The starting design is a 71-residue minibinder with three helices and a short strand, modelled against an SMI1/KNR4 family protein from Acinetobacter pittii.

Target sequence: MNNGISPDRFDDIDLQLPTEFKEFLLVSNGADLFKDEEYGQWGARIFSIDELQSSNKYYRELRPKDFTKGDLIIGEFYGDSDLLLLRCDPESKDYGVVLIALPFDNRSDWYCSVNFEYFITDYVNSEGDKFWEMRTKK

Starting design: RRRYYRYLWRYYYWQYRRTGVASPEYLRLRRRYRRRARIRMDGYVITLEQLRIIVRNIRNGRPQSVEEVLQ

In silico complex, binder last:
């Protein structure tokens, strides 16, 4: 991999990263997906390995009751307060699940995708639309 | 500047999210931001088709670097 991180950087993260997300970071150390670069009001940031460490510290200090031990904040959405979470507890039934942390909704409503590969595939196919919101508007 | 546009989007997006109704103002802002949207990976601005290739290669267990996909 010429553009991603070195695999030994995964040792910097105390959580066990699901394979699909590790494969993404090996290709690209973070990304801006569908970002409106002029105003920054659309799209998502997928955190680099360094941003993972600093952002998780920041958000866990800011919102200490919102997250469990196995949660990893892996990105944020531009123009709002939603966060992209990855379940990194290998002993949990939801290991590898992607959640969207919705600041005004219950955690039970955060489910988005079975893993990061499904998330990124659906997000790319939706061209930056929040496809999970369409499922919840029934 | 950025704070103003962030406020404007959050106001209309939040109204849409709360009510389920997409106002003309929400739709106009959504269209504007989608047209301006760019994809940046590993320092490169890439196309949607290139991003689709990258994602497919990861899914298939045969990742290519961003640079290789650009060539």
């Amino acid at each position: 991999m010429n553009n991603g991180i070195s695999p030994d950087r995964f040792d910097d993260i105390d959580l066990q990263l699901p394979t699909e997300f590790k494969e993404f970071l090996l290709v690209s150390n973070g990304a801006d997906l569908f970002k409106d670069e002029e105003y920054g009001q659309w799209g998502a940031r997928i955190f680099s390995i360094d941003e993972l460490q600093s952002s998780n510290k920041y958000y866990r200090e800011l919102r200490p009751k919102d997250f469990t031990k196995g949660d990893l904040i892996i990105g944020e959405f531009y123009g709002d307060s939603d966060l992209l979470l990855l379940r990194c507890d290998p002993e949990s039934k939801d290991y590898g699940v992607v959640l969207i942390a919705l600041p005004f909704d219950n955690r039970s409503d955060w489910y988005c995708s079975v893993n990061f590969e499904y998330f990124i595939t659906d997000y790319v196919n939706s061209e930056g639309d929040k496809f999970w919101e369409m499922r919840t508007k029934k | 500047r950025r704070r103003y546009y962030r406020y404007l989007w959050r106001y209309y997006y939040w109204q849409y999210r709360r009510t389920g109704v997409a106002s003309p103002e929400y739709l106009r802002l959504r269209r504007r931001y989608r047209r301006r949207a760019r994809i940046r990976m590993d320092g490169y601005v890439i196309t949607l088709e290139q991003l689709r290739i990258i994602v497919r290669n990861i899914r298939n267990g045969r990742p290519q670097s961003v640079e290789e996909v650009l060539q």

The binder's strand pairs, backbone to backbone, with the target strand around F34. Its first two helices gather around target Y39, Q41 and W42, while its third lies against a largely hydrophobic surface that includes target F24, I120 and V124. Several binder arginines reach acidic side chains on the target.

All structures and outcomes here are computer predictions, and none has been checked by experiment. Each step mutates the working design, meaning the best one so far, and is compared with it. Mutations are always in the binder.

## Step 1: Y33F

Y33, in the binder's second helix, nestles among target D36, Y39, Q41 and W42. With Y33F the design ranks higher, and this becomes the working design. Phenylalanine keeps the same neighbours, and binder R36 now also rests against target E38. The ring seems to be what this site needs, and the hydroxyl may have been costly to shield from water.

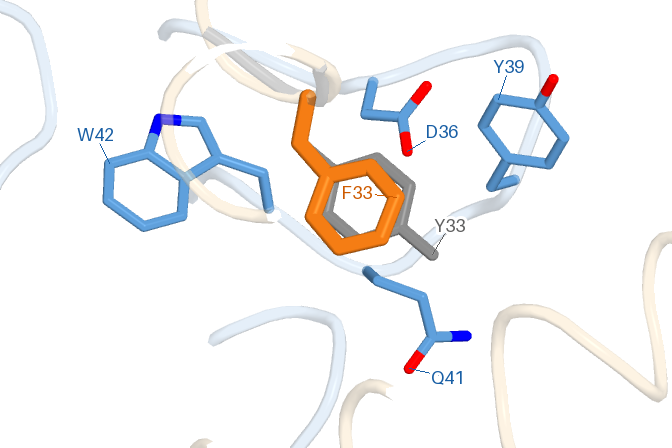
Y33F, with the old side chain in gray, the new one in orange, and target D36, Y39, Q41 and W42 in blue. Here and below, any dashes link polar atoms that lie close in one sampled model; the discussion ignores those that don't recur across predictions.

## Step 2: R31A

R31A shortens a second-helix arginine that has no consistent partner on the target. Predicted binding is about the same, and the mutation is not kept. Alanine finds no partner either, so the position probably contributes little to the interface.

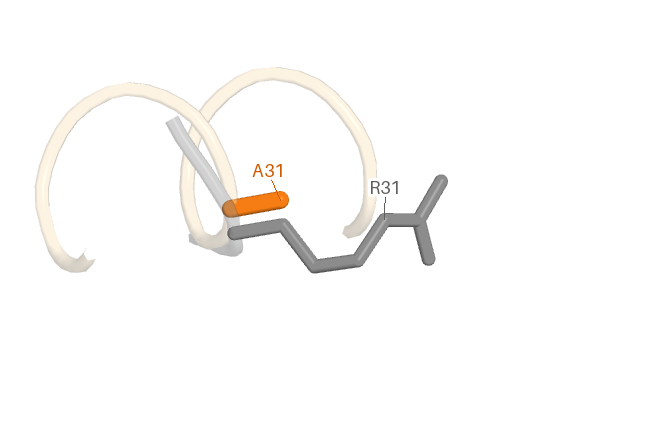
R31A, with no target residue near enough to be drawn.

## Step 3: R17M

Binder R17, in the first helix, forms salt bridges with target D82 and E133, though it also lies near the positive K130. R17M makes a poorer predicted binder and is dropped. Methionine touches target E133 but cannot pair with its charge, which suggests that the bridges outweigh any repulsion from the lysine.

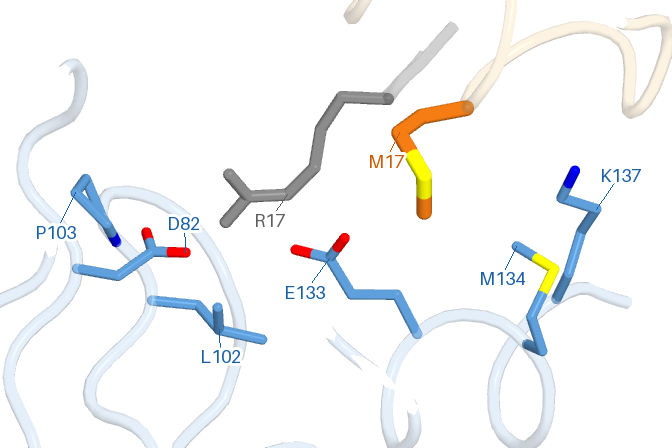
R17M near target D82, L102, E133 and M134.

## Step 4: W9S

W9S removes a first-helix tryptophan that lies against target Q41, W42 and G79 and hydrogen-bonds to the Q41 backbone. Computed binding goes down, so tryptophan stays. Serine reaches only target Q41. New contacts appear farther along the helix, but they apparently cannot replace the broad ring and its hydrogen bond.

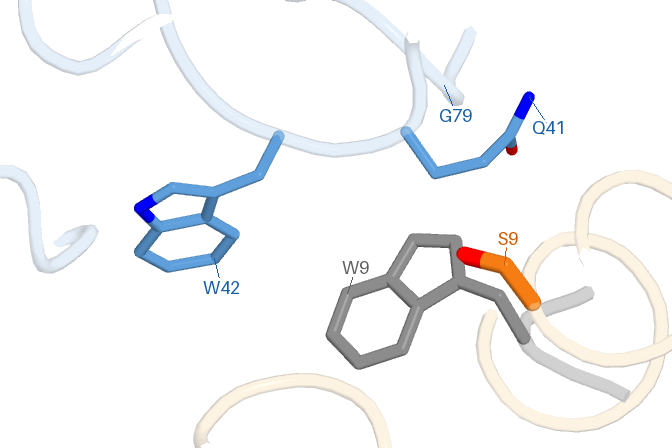
W9S beside target Q41, W42 and G79.

## Step 5: R30F

In the second helix, binder R30 leans on target W42 and makes a salt bridge with D129. The R30F variant ranks lower and is set aside. Phenylalanine touches both target residues, but it offers the aspartate a nonpolar ring in place of a positive charge, the likely cause of the loss.

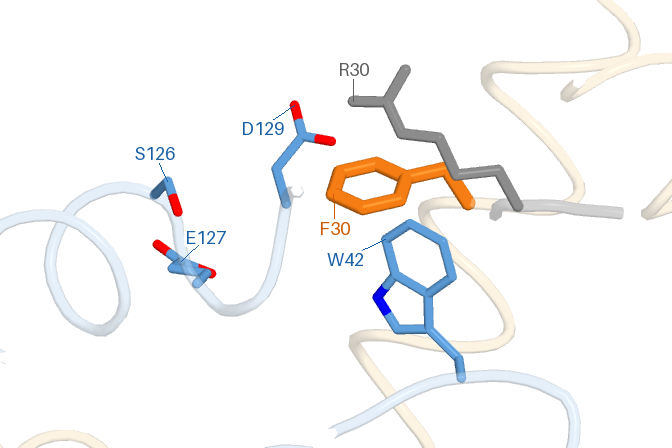
R30F with target W42, S126, E127 and D129.

## Step 6: R2I, R30A, R40L and L51Y

R2I changes a first-helix residue that grazes target E38 and Y39, and R30A removes the partner of target W42 and D129. R40L replaces a strand residue that pairs with the backbone of target D32 and bridges to E37. L51Y enlarges a third-helix residue seated against target L33, F34 and V124.

Predicted binding is far weaker, and the set is discarded. The variant cannot be placed reliably on the target, so its contacts are unknown. Lost salt bridges and crowding by the tyrosine are both plausible, but no single mutation can be blamed.

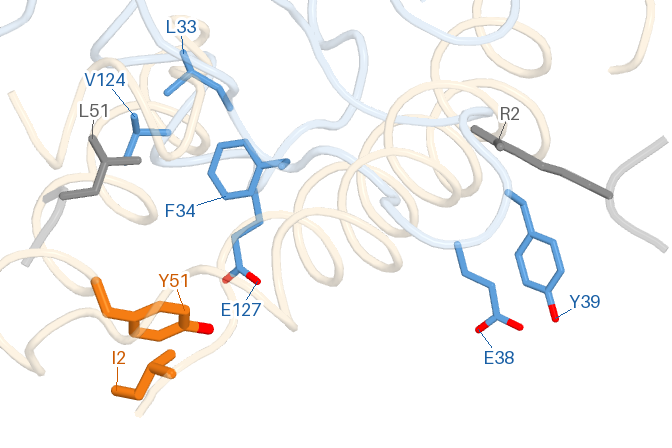
L51Y and R2I, laid onto the earlier design's pose, with target L33, F34, E38, Y39 and V124.

## Step 7: D42G

Binder D42, in the loop after the strand, touches target N3 and S28 and hydrogen-bonds to the backbones of G4 and N29. D42G leaves the ranking essentially unchanged, and the working design stays as it is. Glycine retains only the hydrogen bond from its own backbone to target S28, while binder R10 gains contact with target G79. The aspartate side chain seems dispensable despite its many neighbours.

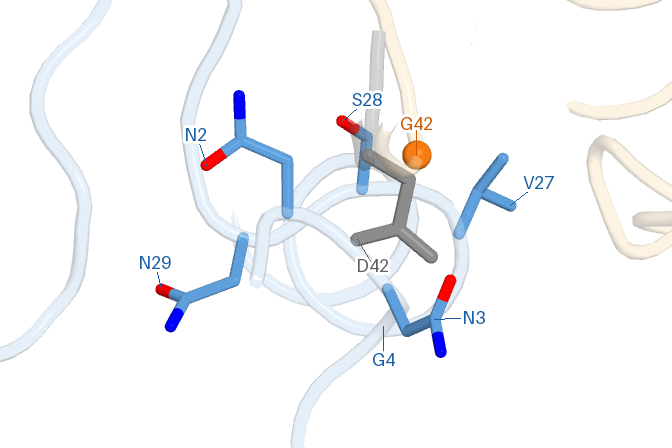
D42G near target N3, G4, S28 and N29.

## Step 8: W14Y, R30K, D42G and Q50N

W14Y alters a first-helix residue resting on target F104, and R30K alters the partner of target W42 and D129. D42G again trims the loop beside target N3 and S28, while Q50N shortens a third-helix residue with no lasting target contact. Together they give a better predicted binder, and all four enter the working design.

Binder Y14 hydrogen-bonds to the backbone of target S81, and binder K30 preserves both the packing and the salt bridge. Binder G42 keeps its backbone bond, N50 still has no partner, and W9 gains a hydrogen bond to the backbone of target G79. Since D42G alone is neutral, the gain probably involves the other mutations, but their shares cannot be separated.

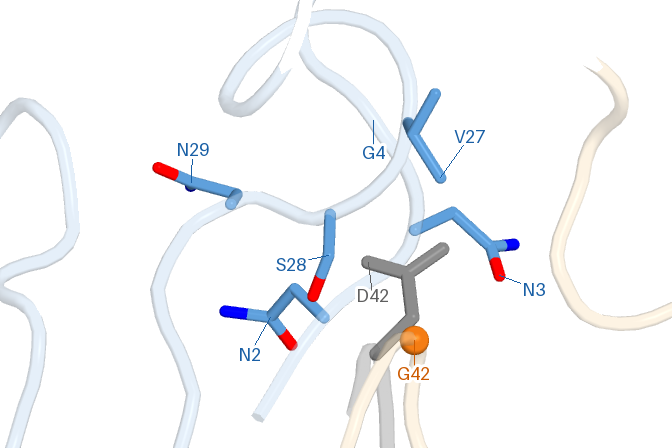
D42G, one of this step's mutations, with target N3, G4, S28 and N29.

## Step 9: M41E

M41E puts a charge in the loop, where methionine lies against target F24 and S28. Computed binding goes down sharply, and methionine is retained. Glutamate touches target S28 and A31 but leaves F24, and binder G42 loses its backbone bond to target S28. A carboxylate is probably hard to accommodate on this partly hydrophobic patch.

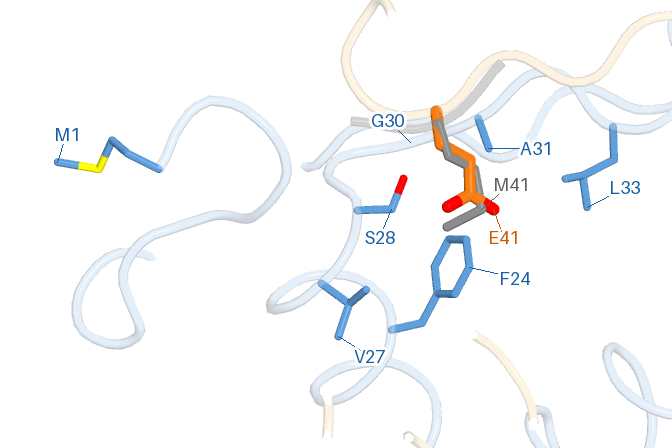
M41E among target F24, V27, S28, A31 and L33.

## Step 10: I58L

Binder I58, in the third helix, contacts target F24 and V27. I58L makes no appreciable difference to predicted binding and is not adopted. Leucine stays on target F24 and trades V27 for E23, suggesting some latitude in the shape of the hydrophobic side chain.

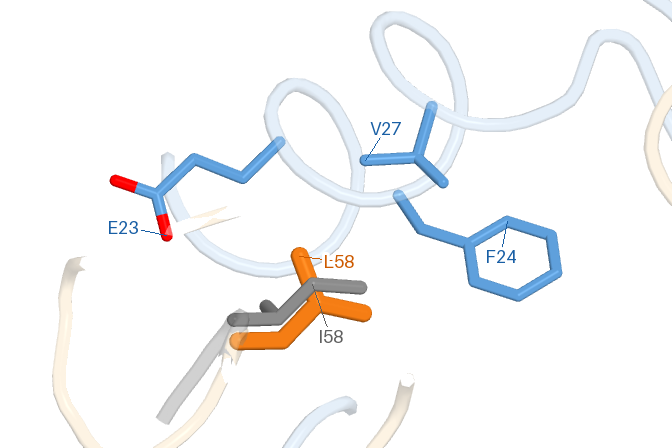
I58L beside target E23, F24 and V27.

## Step 11: R38D

R38D reverses the charge of a strand residue that pairs with the backbones of target F34 and K35 and touches E37. The variant ranks about level with the working design, which keeps its arginine. Aspartate preserves these contacts, although it brings a negative charge close to target E37. Strand pairing uses main-chain atoms, which may explain the tolerance.

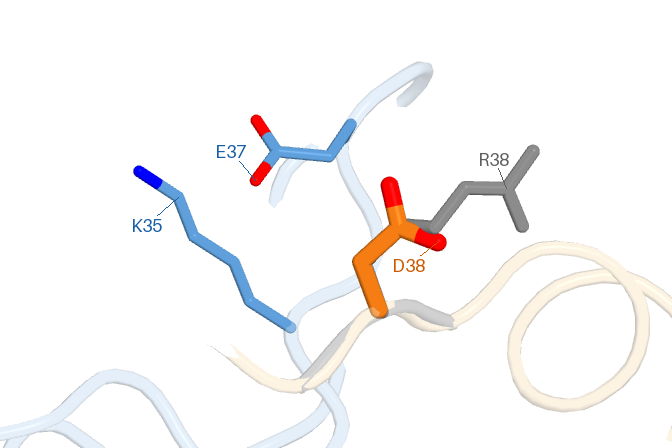
R38D next to target K35 and E37.

## Step 12: K30F

K30F replaces the second-helix lysine that rests on target W42 and bridges to D129. Predicted binding is weaker, so lysine remains. The ring keeps only target W42, and binder W9 loses its hold on target G79. Phenylalanine has now lost to both arginine and lysine, strengthening the case for a positive charge here.

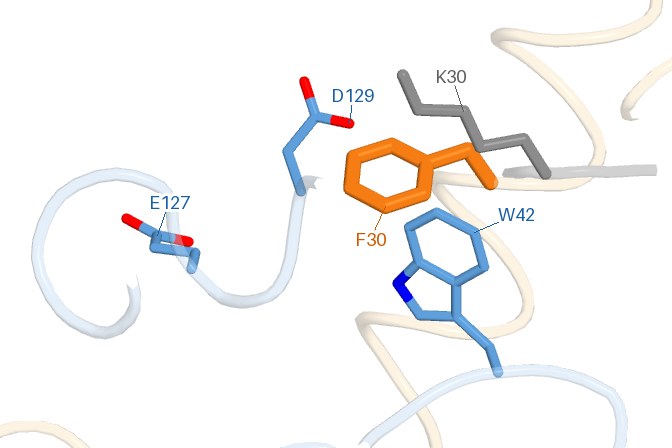
K30F with target W42, E127 and D129.

## Step 13: W9E

By now binder W9 lies against target Q41, W42 and G79 and hydrogen-bonds to the backbones of Q41 and G79. With W9E the design ranks lower, and the mutation is rejected. Glutamate touches only target W42 and makes neither bond. As with serine, a smaller polar side chain seems unable to stand in for the indole ring.

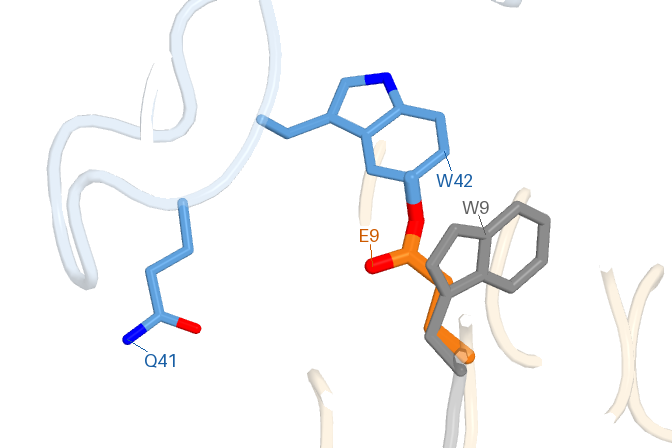
W9E, with the old binder laid onto the new pose, beside target Q41 and W42.

## Step 14: R36H

At the end of the second helix, binder R36 lies along target E38 and forms a salt bridge with it. Computed binding goes up with R36H, which joins the working design. Histidine sits against both target E38 and Y39. Its ring may suit this loop better than a flexible arginine, enough to offset losing that bridge and another between binder R34 and target D129.

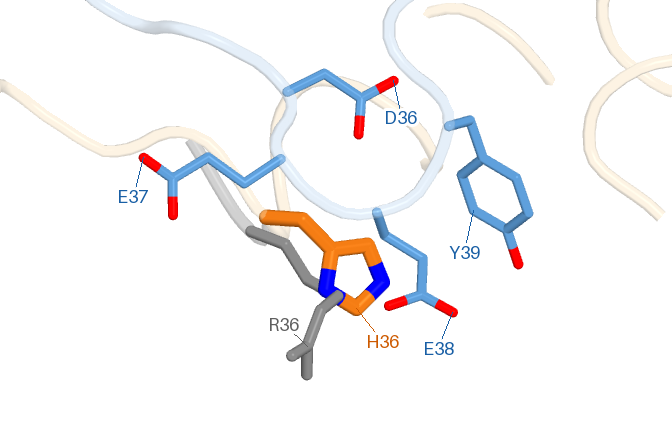
R36H against target D36, E37, E38 and Y39.

## Step 15: R17I, K30H, I58H and P63W

R17I and K30H replace the residues that bridge to target D82, E133 and D129. I58H puts a polar ring where isoleucine meets target F24 and V27, and P63W enlarges a loop residue that only brushes target V27. The result is a far poorer predicted binder, and none of the four is carried forward.

The binder shifts on the target. Its I17 has no stable partner, H30 just reaches target E127, and H58 hydrogen-bonds to target E117, while binder W63 covers target E23, F24 and V27. The first helix loses contacts with target E38, Y39 and Q41. Lost charge pairs and added bulk may together favor the new position, but their effects are entangled.

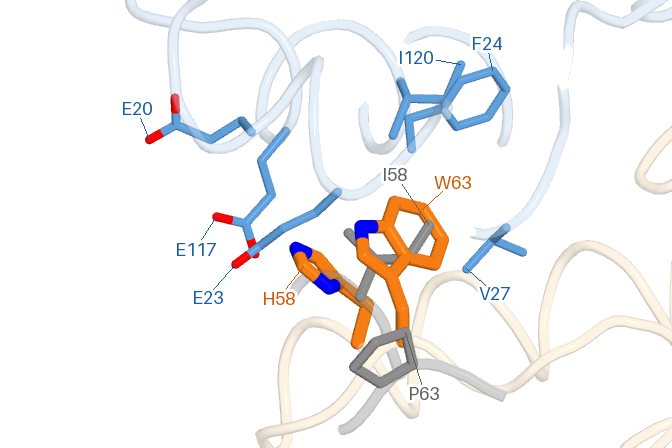
P63W and I58H with target E23, F24, V27, E117 and I120.

## Step 16: L48A

L48A cuts back a third-helix leucine that touches target F34 and E127. Predicted binding holds roughly steady, and leucine is kept. Alanine only skims target F34 and V124. Binder L51 moves from target L33 and F34 toward I120, and binder R52 loses its salt bridge as binder R34 regains one. These changes may cancel, though the contacts do not clearly explain the result.

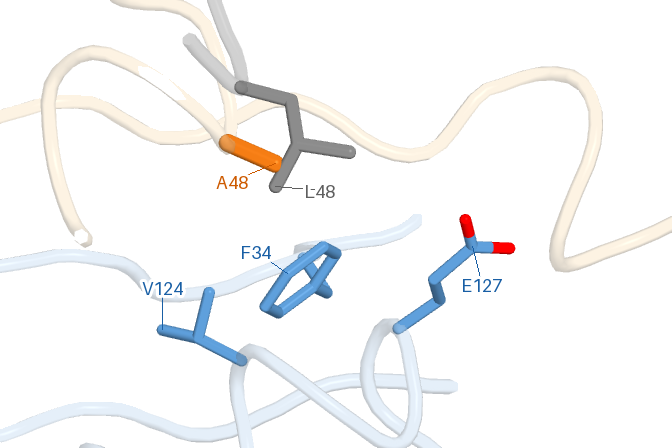
L48A near target F34, V124 and E127.

## Step 17: H36Y

H36Y exchanges the ring lying against target E38 and Y39 for a larger one. The two designs rank about equally, so histidine stays. Tyrosine keeps both neighbours and adds a main-chain hydrogen bond with target E37. The tie fits the idea that ring packing matters here and that either ring can supply it.

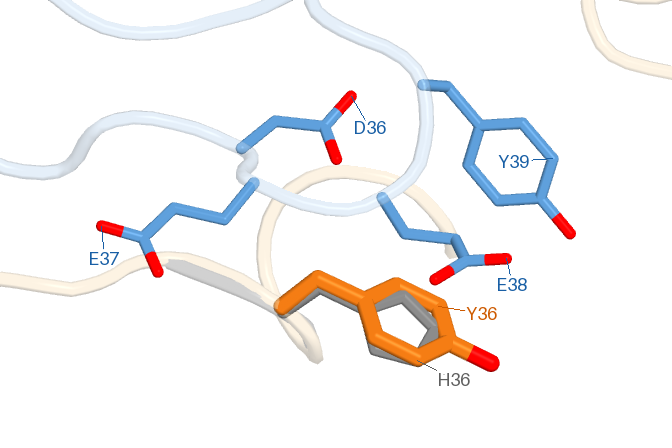
H36Y against target D36, E37, E38 and Y39.

## The final design

The best design overall is the one from step 14, carrying W14Y, R30K, Y33F, R36H, D42G and Q50N. It ranks far higher than the start, and its interface is predicted with confidence.

Final design: RRRYYRYLWRYYYYQYRRTGVASPEYLRLKRRFRRHARIRMGGYVITLENLRIIVRNIRNGRPQSVEEVLQ

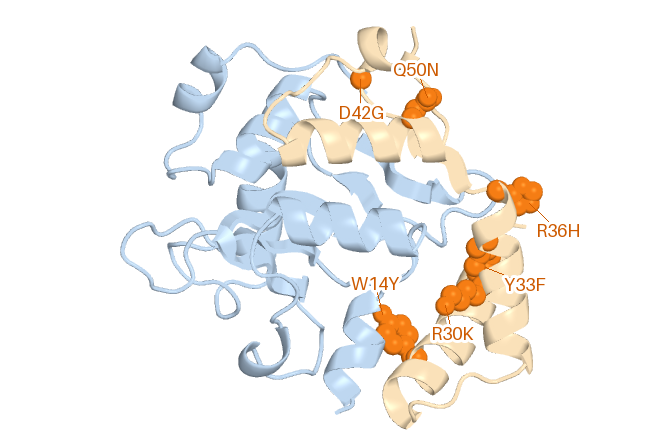
The whole final complex, with the target in pale blue, the binder in pale orange and the side chains that differ from the start as orange spheres.

## What this target wants

The predictions favor rings around target E38, Y39, Q41 and W42: tryptophan at binder position 9, phenylalanine over tyrosine at 33, and histidine or tyrosine over arginine at 36. They also favor positive charge at particular sites, with binder R17 facing target D82 and E133, and lysine or arginine at binder position 30 facing target D129.

Elsewhere, the modelled interface rests on the strand's backbone pairing and on hydrophobic contacts from binder M41, L51, V55 and I58, although L51 is never mutated alone and V55 is untested. Leucine serves about as well as isoleucine at 58, and binder positions 31, 38, 42 and 48 each tolerate the one substitution tried.

For stronger predicted binding, avoid a small or acidic residue at binder position 9, a nonpolar replacement for the charge at 17 or 30, and especially an acid at 41, beside target F24.